# Nanobody variants against small nuclear ribonucleoprotein G

A tyrosine in a β-strand marked this site on small nuclear ribonucleoprotein G, an Sm protein of the spliceosome. It offered the nanobody both a surface for packing and a backbone available for hydrogen bonding. None of these nanobodies was made or assayed, so every structure and effect on binding is a computed prediction.

Target sequence: MSKVSAPELKKYMDKLLVVNVQGGRKVSGYLRGYDIFLNLVLDDAREENQVDKTPCGTVVIRGNSVTSMELTASR

Starting nanobody: EVQLVESGGGLVKPGGSLRLSCAASGFTFSLNTMAWFRQAPGKEREFVSAIRESGRTEYADSVKGRFTISRDNAKNSLYLQMNSLRAEDTAVYYCAATSFFLYRLRPPVFYQYWGQGTLVTVSS

Folding the sequences together gives this model.
């Protein structure tokens, strides 16, 4: 798990992230916000294996569900 | 349990003034961004104004110069002073709160807590 503090998350604001979530799922989206518990607000979110579906819109990912996250240049 | 309770709505003539209040409990008020949204019948909820934990404010273009948002952290209260009211300001006004650090405060989906609303009617 990549441990990311609040100051580190500021560098990720408005960037496209891939967030690995418990259970092996991946969610991508643009980071629009976070809180002190590292809950994340992602915009234009989608689950990675659903390329033929409409984007999920805005989602909140619970910080305690995140196993790792990474920047990406594109989906 | 988080609670946000709005008050101060009512009927007012065009050009008049109202002051809305929102009493907050169940969270650390001083650490949250607070906002007002409004919703007219049949329309989507729209951003009115926000005030960050720092005291920095933002206003929708349609209310700039007429509305003033403020907060009193000692009283866990949020206020909206509404002057020069117009018929288009008629709506249910909602108090909202978020603990997220956000660059964009206008989308309603970013707010975690909402009040029940208070009705403002601007009519001759």
């Amino acid at each position: 798990m990549s441990k990311v503090s609040a100051p580190e998350l500021k560098k990720y604001m408005d960037k496209l992230l891939v967030v690995n979530v418990q259970g092996g799922r991946k969610v991508s989206g643009y980071l629009r916000g976070y809180d002190i518990f590292l809950n994340l607000v992602l915009d234009d979110a989608r689950e990675e294996n659903q390329v033929d579906k409409t984007p999920c819109g805005t989602v909140v990912i619970r910080g305690n569900s995140v196993t790792s996250m990474e920047l990406t240049a594109s989906r | 349990e988080v609670q946000l309770v709005e008050s101060g709505g009512g009927l007012v003539k065009p050009g008049g003034s109202l002051r809305l209040s929102c009493a907050a409990s169940g969270f650390t008020f001083s650490l949250n961004t607070m906002a007002w949204f409004r919703q007219a019948p049949g329309k989507e909820r729209e951003f009115v104004s926000a005030i960050r934990e720092s005291g920095r404010t933002e206003y929708a273009d349609s209310v700039k110069g007429r509305f003033t948002i403020s907060r009193d952290n000692a009283k866990n209260s949020l206020y909206l002073q509404m002057n020069s009211l117009r018929a288009e300001d008629t709506a249910v006004y909602y108090c909202a709160a978020t603990s997220f650090f956000l660059y964009r405060l206008r989308p309603p989906v970013f707010y975690q807590y909402w009040g029940q609303g208070t009705l403002v009617t601007v009519s001759s």

Residues are numbered sequentially along each chain, not by an antibody scheme. The starting nanobody met the target through CDR3. Its Phe100 lay against the tyrosine, Tyr34, and against target Asp35, Asn39, Val41 and Val60. Its Phe101 touched target Lys10, Met13 and Tyr34 and shared a backbone hydrogen bond with Tyr34. Farther along the loop, Tyr103 met target Met13, Arg104 sat near target Arg32, Val109 touched target Thr58, and Phe110 covered target Arg32, Val41 and Thr58.

All substitutions were in the nanobody. Each variant was built from and compared with the baseline, the best design up to that point.

## Phe101→Leu

Phe101→Leu ranked lower than the starting design. The aromatic ring had rested on target Lys10, Met13 and Tyr34, and leucine may have fitted that surface less well. The variant could not be placed reliably on the target, so its own contacts were unknown.

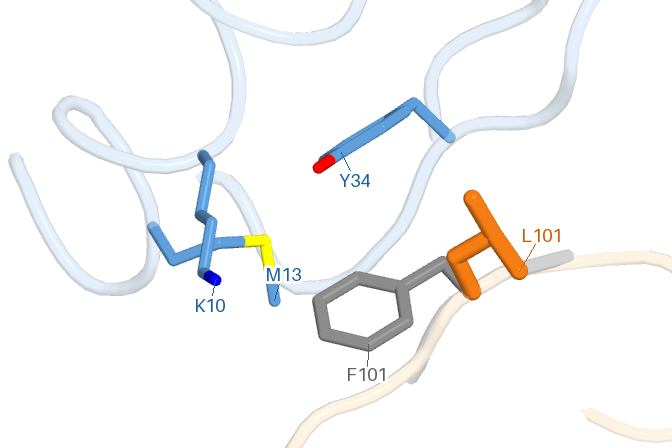
Phe101→Leu, with the old side chain in gray, the new one in orange, and target Lys10, Met13 and Tyr34 in blue. Here and below, any dashes link polar atoms that lie close in one sampled model; the text follows the consensus of the predictions, so the two can differ.

## Ser99→Met and Phe101→Ser

Predicted affinity decreased sharply with Ser99→Met and Phe101→Ser. Ser99, also in CDR3, had only grazed target Tyr34 and Asp35, and no dependable binding geometry emerged for the variant. Losing the hydrophobic bulk of Phe101 was a plausible cause, although the methionine could also have contributed.

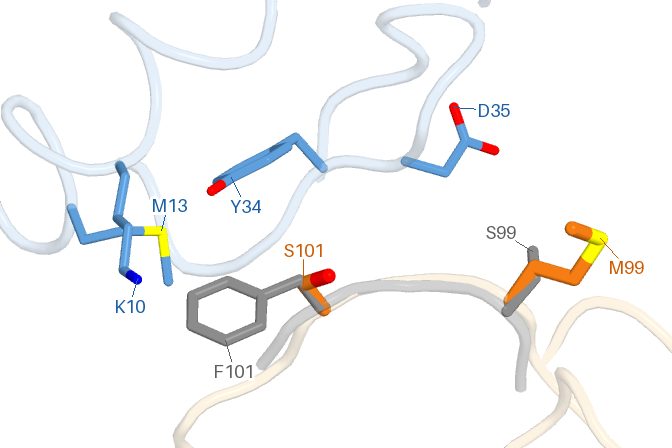
Ser99→Met and Phe101→Ser beside target Lys10, Met13, Tyr34 and Asp35.

## Leu31→Ser

Leu31→Ser, in CDR1, was predicted to improve binding and entered the baseline. Neither leucine nor serine kept a consistent contact with the target, so the interface contacts did not explain the gain.

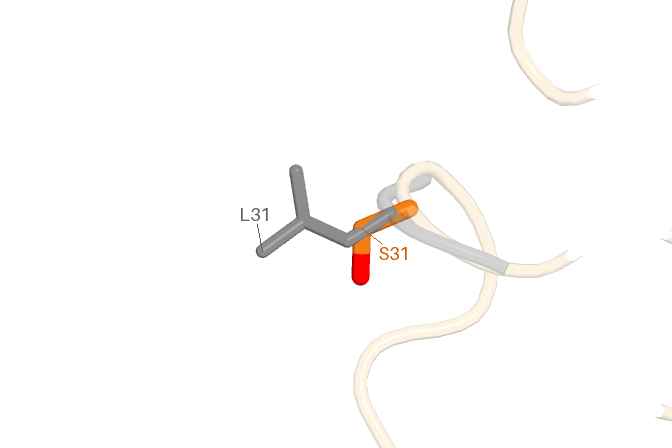
Leu31→Ser, with no target residue near enough to be drawn.

## Tyr103→Asn

The Tyr103→Asn variant ranked higher and became the baseline. Asparagine preserved the packing that tyrosine had made against target Met13 and added a hydrogen bond to target Asp14. A side-chain amide is a good donor to a carboxylate, and this added bond probably accounted for the improvement.

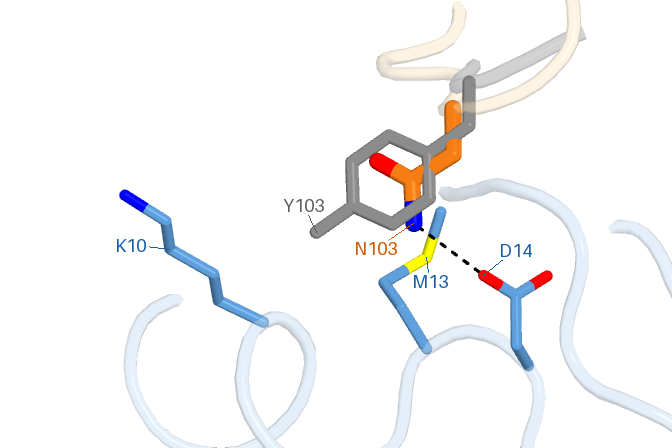
Tyr103→Asn with target Lys10, Met13 and Asp14.

## Phe100→Ser

Phe100→Ser was predicted to impair binding severely. Phenylalanine had spanned target Tyr34, Asp35, Asn39, Val41 and Val60, whereas the serine variant had no well-defined position on the target. A small hydroxyl side chain presumably could not cover the nonpolar surface of the tyrosine and valines.

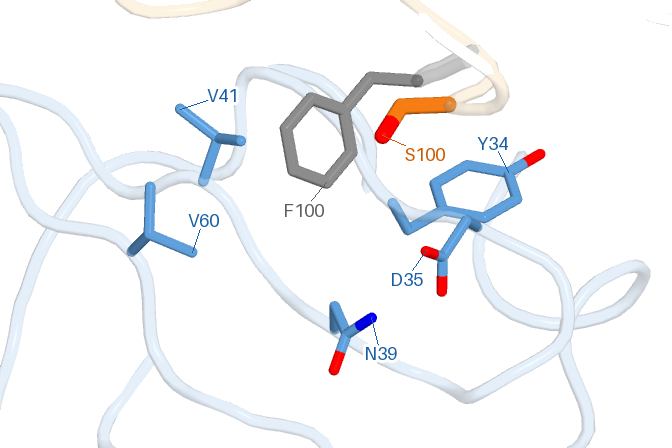
Phe100→Ser among target Tyr34, Asp35, Asn39, Val41 and Val60.

## Phe101→Ile

Phe101→Ile left predicted affinity about unchanged, and the baseline kept phenylalanine. In this baseline the ring touched target Met13 and Tyr34. Isoleucine gave up Met13 but retained both the packing and the backbone hydrogen bond with Tyr34, suggesting that an aromatic ring was dispensable here. The similar leucine had fared worse, but on an earlier baseline, so the difference could not be assigned to shape alone.

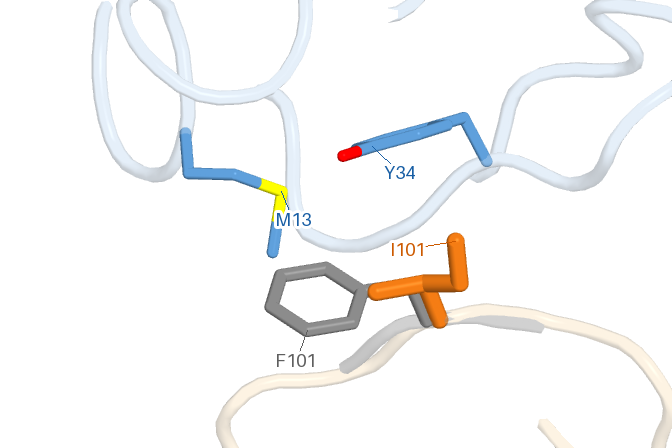
Phe101→Ile next to target Met13 and Tyr34.

## Phe100→Asn and Phe110→Gln

Together, Phe100→Asn and Phe110→Gln ranked far lower. Polar amides replaced rings that had both leaned on target Val41, with Phe110 also reaching target Arg32 and Thr58. No credible complex was obtained. Loss of hydrophobic cover was the likely reason, but the share of each substitution was unknown.

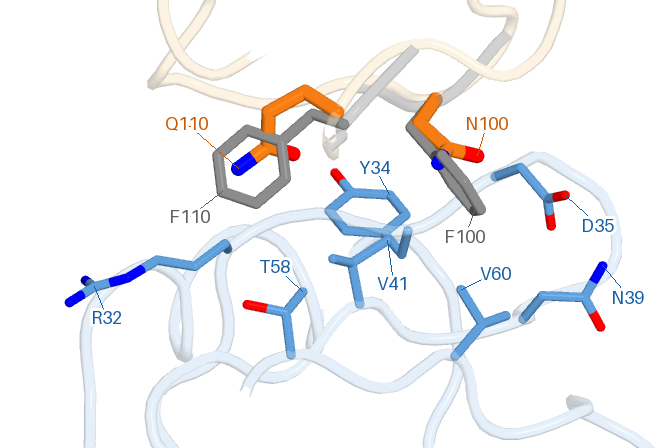
Phe100→Asn and Phe110→Gln, laid onto the earlier design's pose, with target Arg32, Tyr34, Val41, Thr58 and Val60 among the residues drawn.

## Phe100→Arg

With Phe100→Arg, predicted affinity decreased steeply. The nanobody's placement became uncertain. Arginine is large, but it would have brought a charge to the patch around target Val41 and Val60, and any attraction to nearby target Asp35 apparently did not make up for the missing phenyl ring.

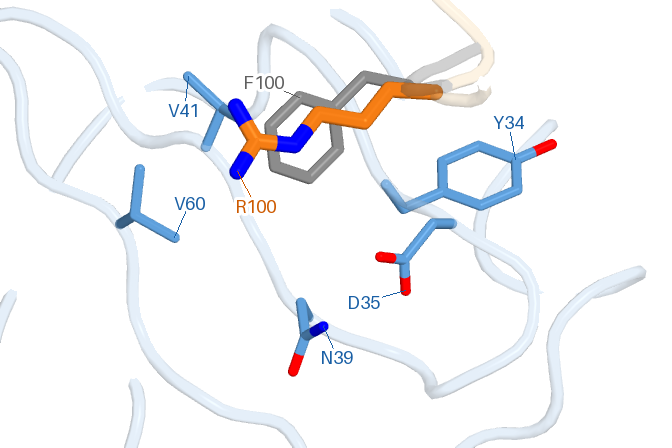
Phe100→Arg with target Tyr34, Asp35, Asn39, Val41 and Val60.

## Ser99→Lys and Phe101→His

The combination of Ser99→Lys and Phe101→His was predicted to impair binding. Where serine had made only glancing contact, lysine lay against target Asp35 and formed a salt bridge with it. Histidine kept the packing and backbone bond with target Tyr34 but lost target Met13. Isoleucine had lost Met13 without penalty, so histidine's polarity or the cost of partly burying lysine seemed likelier causes. A new salt bridge did not guarantee a better design.

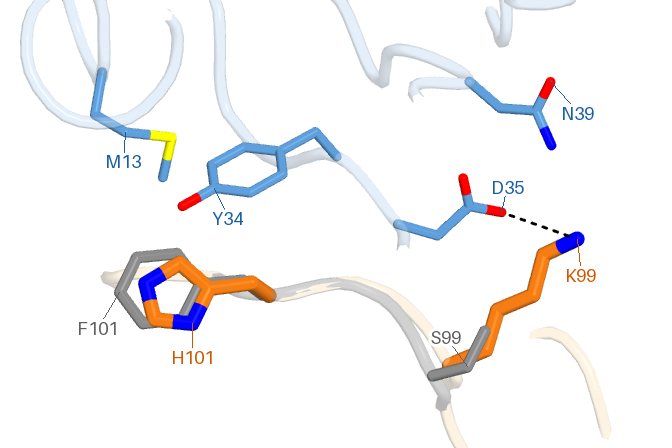
Ser99→Lys and Phe101→His near target Met13, Tyr34, Asp35 and Asn39.

## Phe101→Asp

Phe101→Asp ranked far lower than the baseline. A short, charged side chain replaced the ring lying on target Met13 and Tyr34, and the variant found no reliable seat on the target. Stripping water from a carboxylate at this largely nonpolar spot was probably too costly.

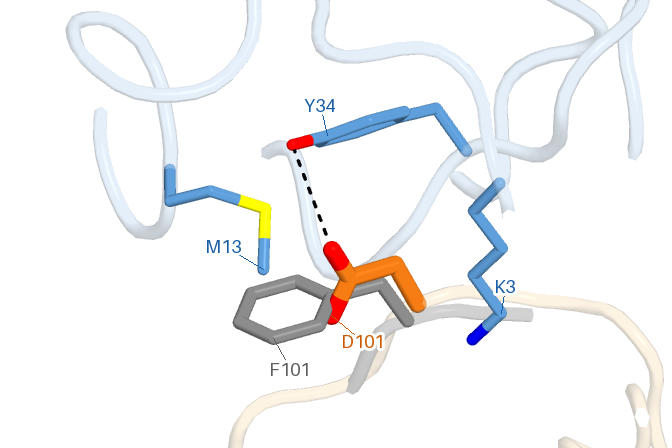
Phe101→Asp with target Lys3, Met13 and Tyr34.

## Leu102→Glu

A large decrease in predicted affinity followed Leu102→Glu. This CDR3 leucine had only brushed target Met13, Arg32 and Gly33, and the variant's binding mode was unresolved, so the contacts explained little. One possibility was that a charge was poorly tolerated so close to the backbone pairing with target Tyr34.

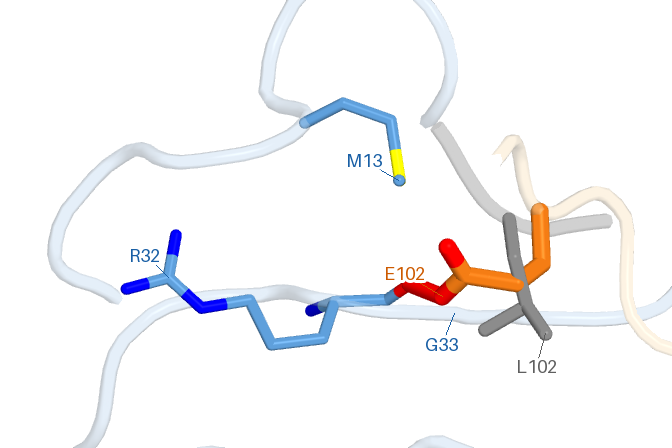
Leu102→Glu beside target Met13, Arg32 and Gly33.

## Phe101→Tyr and Asn103→Gly

The variant carrying Phe101→Tyr and Asn103→Gly ranked lower. Tyrosine reproduced phenylalanine's contacts with target Met13 and Tyr34. Glycine gained a backbone hydrogen bond with target Arg32 but lost asparagine's contact with Met13 and its bond to target Asp14. That pointed to position 103, where glycine may also have loosened the loop, although this pair alone could not establish the cause.

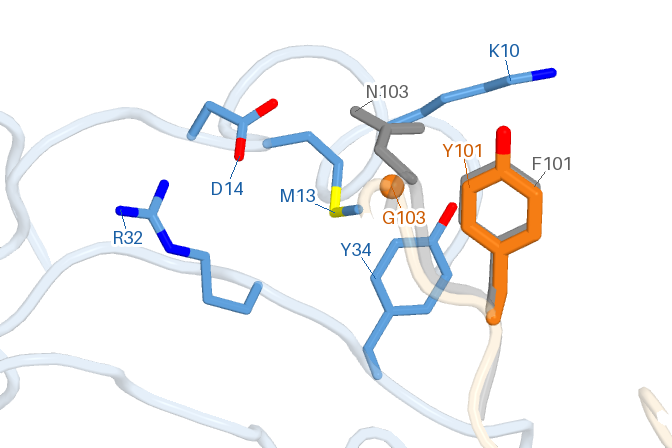
Phe101→Tyr and Asn103→Gly with target Lys10, Met13, Asp14, Arg32 and Tyr34.

## Phe100→Met

Phe100→Met was predicted to impair binding greatly. No trustworthy arrangement replaced the one in which the ring had rested on target Tyr34, Val41, Val60 and their neighbors. Methionine is hydrophobic but flexible, so the patch seemed to need a broad, rigid face as well as nonpolar character.

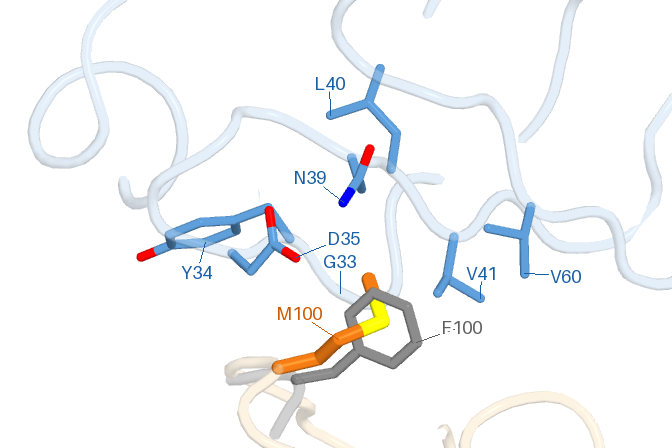
Phe100→Met amid target Gly33, Tyr34, Asp35, Asn39, Leu40, Val41 and Val60.

## Phe100→His and Val109→Gln

Pairing Phe100→His with Val109→Gln produced a variant that ranked much lower. Histidine stayed on target Tyr34, Asp35, Val41 and Val60 but lost Asn39, while glutamine touched target Thr58 as valine had. Elsewhere, nanobody Phe110 exchanged target Val41 for Asp43, and nanobody Arg104 lost a salt bridge that it made with Asp43 in the baseline. The smaller, more polar ring may have suited the valines poorly, though neither substitution was tried alone.

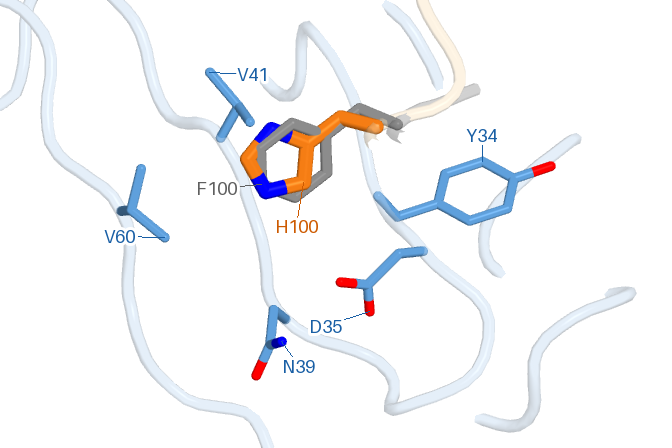
Phe100→His against target Tyr34, Asp35, Asn39, Val41 and Val60.

## Phe100→Thr

Predicted affinity decreased greatly with Phe100→Thr. The modelled complex was too uncertain to show new contacts. Threonine carries a methyl group, but it was probably too short and polar to replace a ring reaching from target Tyr34 to Val60.

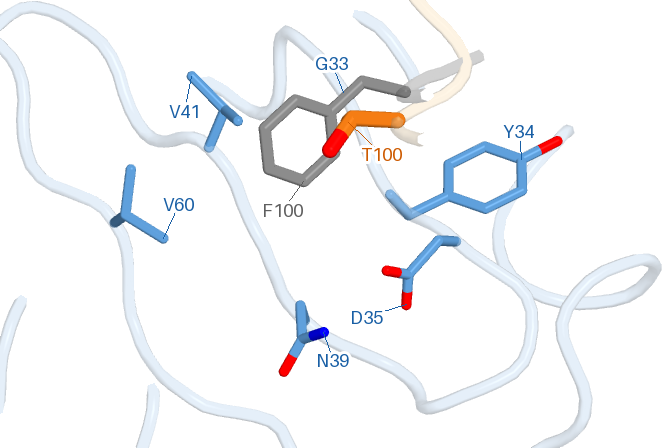
Phe100→Thr with target Gly33, Tyr34, Asp35, Asn39, Val41 and Val60.

## Phe101→Tyr

On its own, Phe101→Tyr ranked about level with the baseline and was not carried forward. Packing against target Met13 and Tyr34 persisted, as did the backbone bond. The salt bridge from nanobody Arg104 to target Asp43 disappeared at no evident net cost. The result implicated glycine in the earlier decline with Phe101→Tyr and Asn103→Gly.

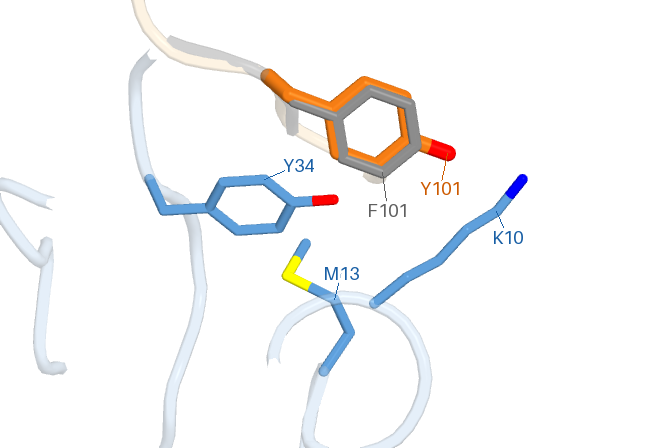
Phe101→Tyr alongside target Lys10, Met13 and Tyr34.

## Phe101→Pro

The Phe101→Pro substitution was predicted to impair binding severely, and it yielded no convincing complex. Proline lacks an amide hydrogen and restricts the main chain. It probably disrupted the backbone hydrogen bond with target Tyr34, besides removing the ring that had lain against that residue and target Met13.

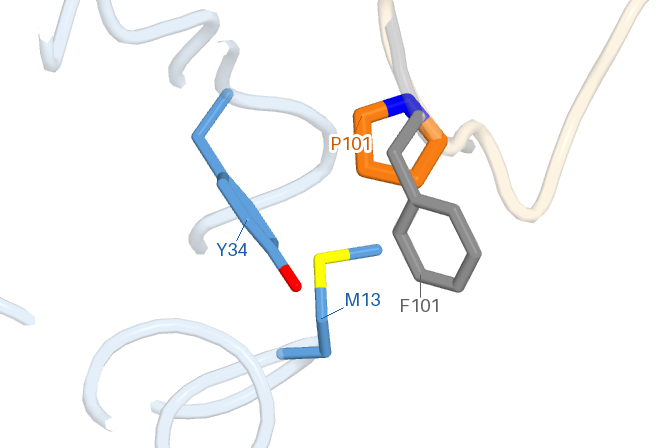
Phe101→Pro near target Met13 and Tyr34.

## Phe101→Trp and Phe110→Thr

With Phe101→Trp and Phe110→Thr, the nanobody ranked far lower. Tryptophan held the packing and backbone bond with target Tyr34 but lost target Met13. Threonine still touched target Val41 but no longer reached Arg32 or Thr58. New contacts did not compensate: nanobody Leu102 met Val41, and nanobody Asn103 formed a backbone bond with Arg32. Since position 101 had accepted other large side chains, loss of Phe110 was the likelier cause, though tryptophan's bulk could not be excluded.

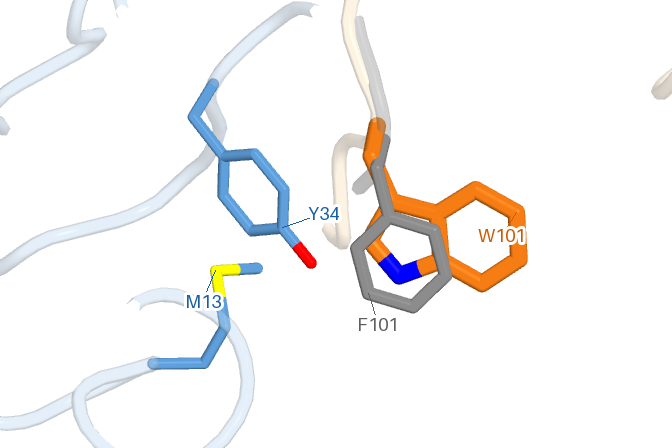
Phe101→Trp with target Met13 and Tyr34.

## Arg104→Asn and Val109→Lys

Predicted affinity increased with Arg104→Asn and Val109→Lys, and both joined the baseline. Arginine had formed a salt bridge with target Asp43 while sitting close to the like charge of target Arg32. Asparagine made no lasting contact, and lysine traded valine's packing against target Thr58 for its own salt bridge to Asp43. Moving the positive charge plausibly kept the attraction while relieving the repulsion, although neither substitution could be credited separately.

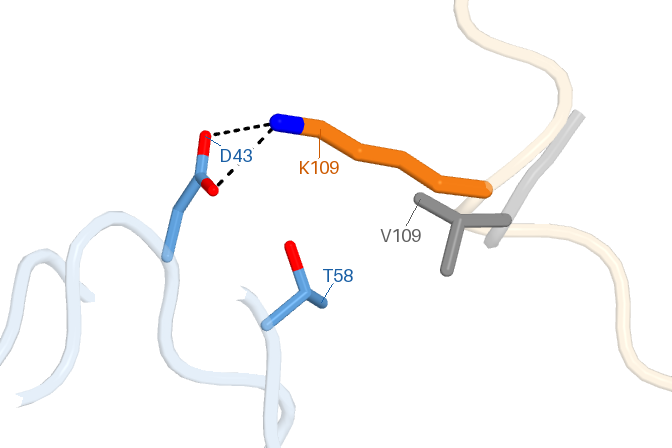
Val109→Lys with target Asp43 and Thr58.

## The best design and what the target favored

The best design carried Leu31→Ser, Tyr103→Asn, Arg104→Asn and Val109→Lys. It ranked far higher than the start, and its interface was predicted with moderate confidence.

Final nanobody: EVQLVESGGGLVKPGGSLRLSCAASGFTFSSNTMAWFRQAPGKEREFVSAIRESGRTEYADSVKGRFTISRDNAKNSLYLQMNSLRAEDTAVYYCAATSFFLNNLRPPKFYQYWGQGTLVTVSS

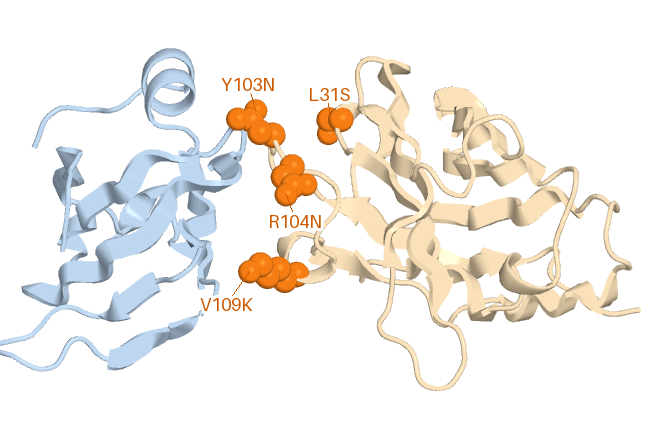
The whole final complex, with the target in pale blue, the nanobody in pale orange and the side chains that differ from the start as orange spheres.

The predictions favored an interface carried by CDR3 positions 100, 101, 103, 109 and 110. Position 100 called for phenylalanine over target Tyr34, Val41 and Val60, as every variant that replaced it ranked far lower. Position 101 was more tolerant: phenylalanine, isoleucine and tyrosine served about equally, each packing against Tyr34 and keeping the backbone hydrogen bond. Phenylalanine also appeared preferable at 110, across target Arg32, Val41 and Thr58, though that evidence came only from paired substitutions.

Around this core, the predictions favored asparagine at 103 to donate a hydrogen bond to target Asp14, and lysine at 109 to pair with target Asp43, together with a neutral residue at 104. Serine was preferred to leucine at 31 for reasons the contacts did not show. The predictions argued against aspartate or proline at 101, glutamate at 102, glycine at 103, smaller polar replacements for the core rings and, more tentatively, a positive charge beside target Arg32.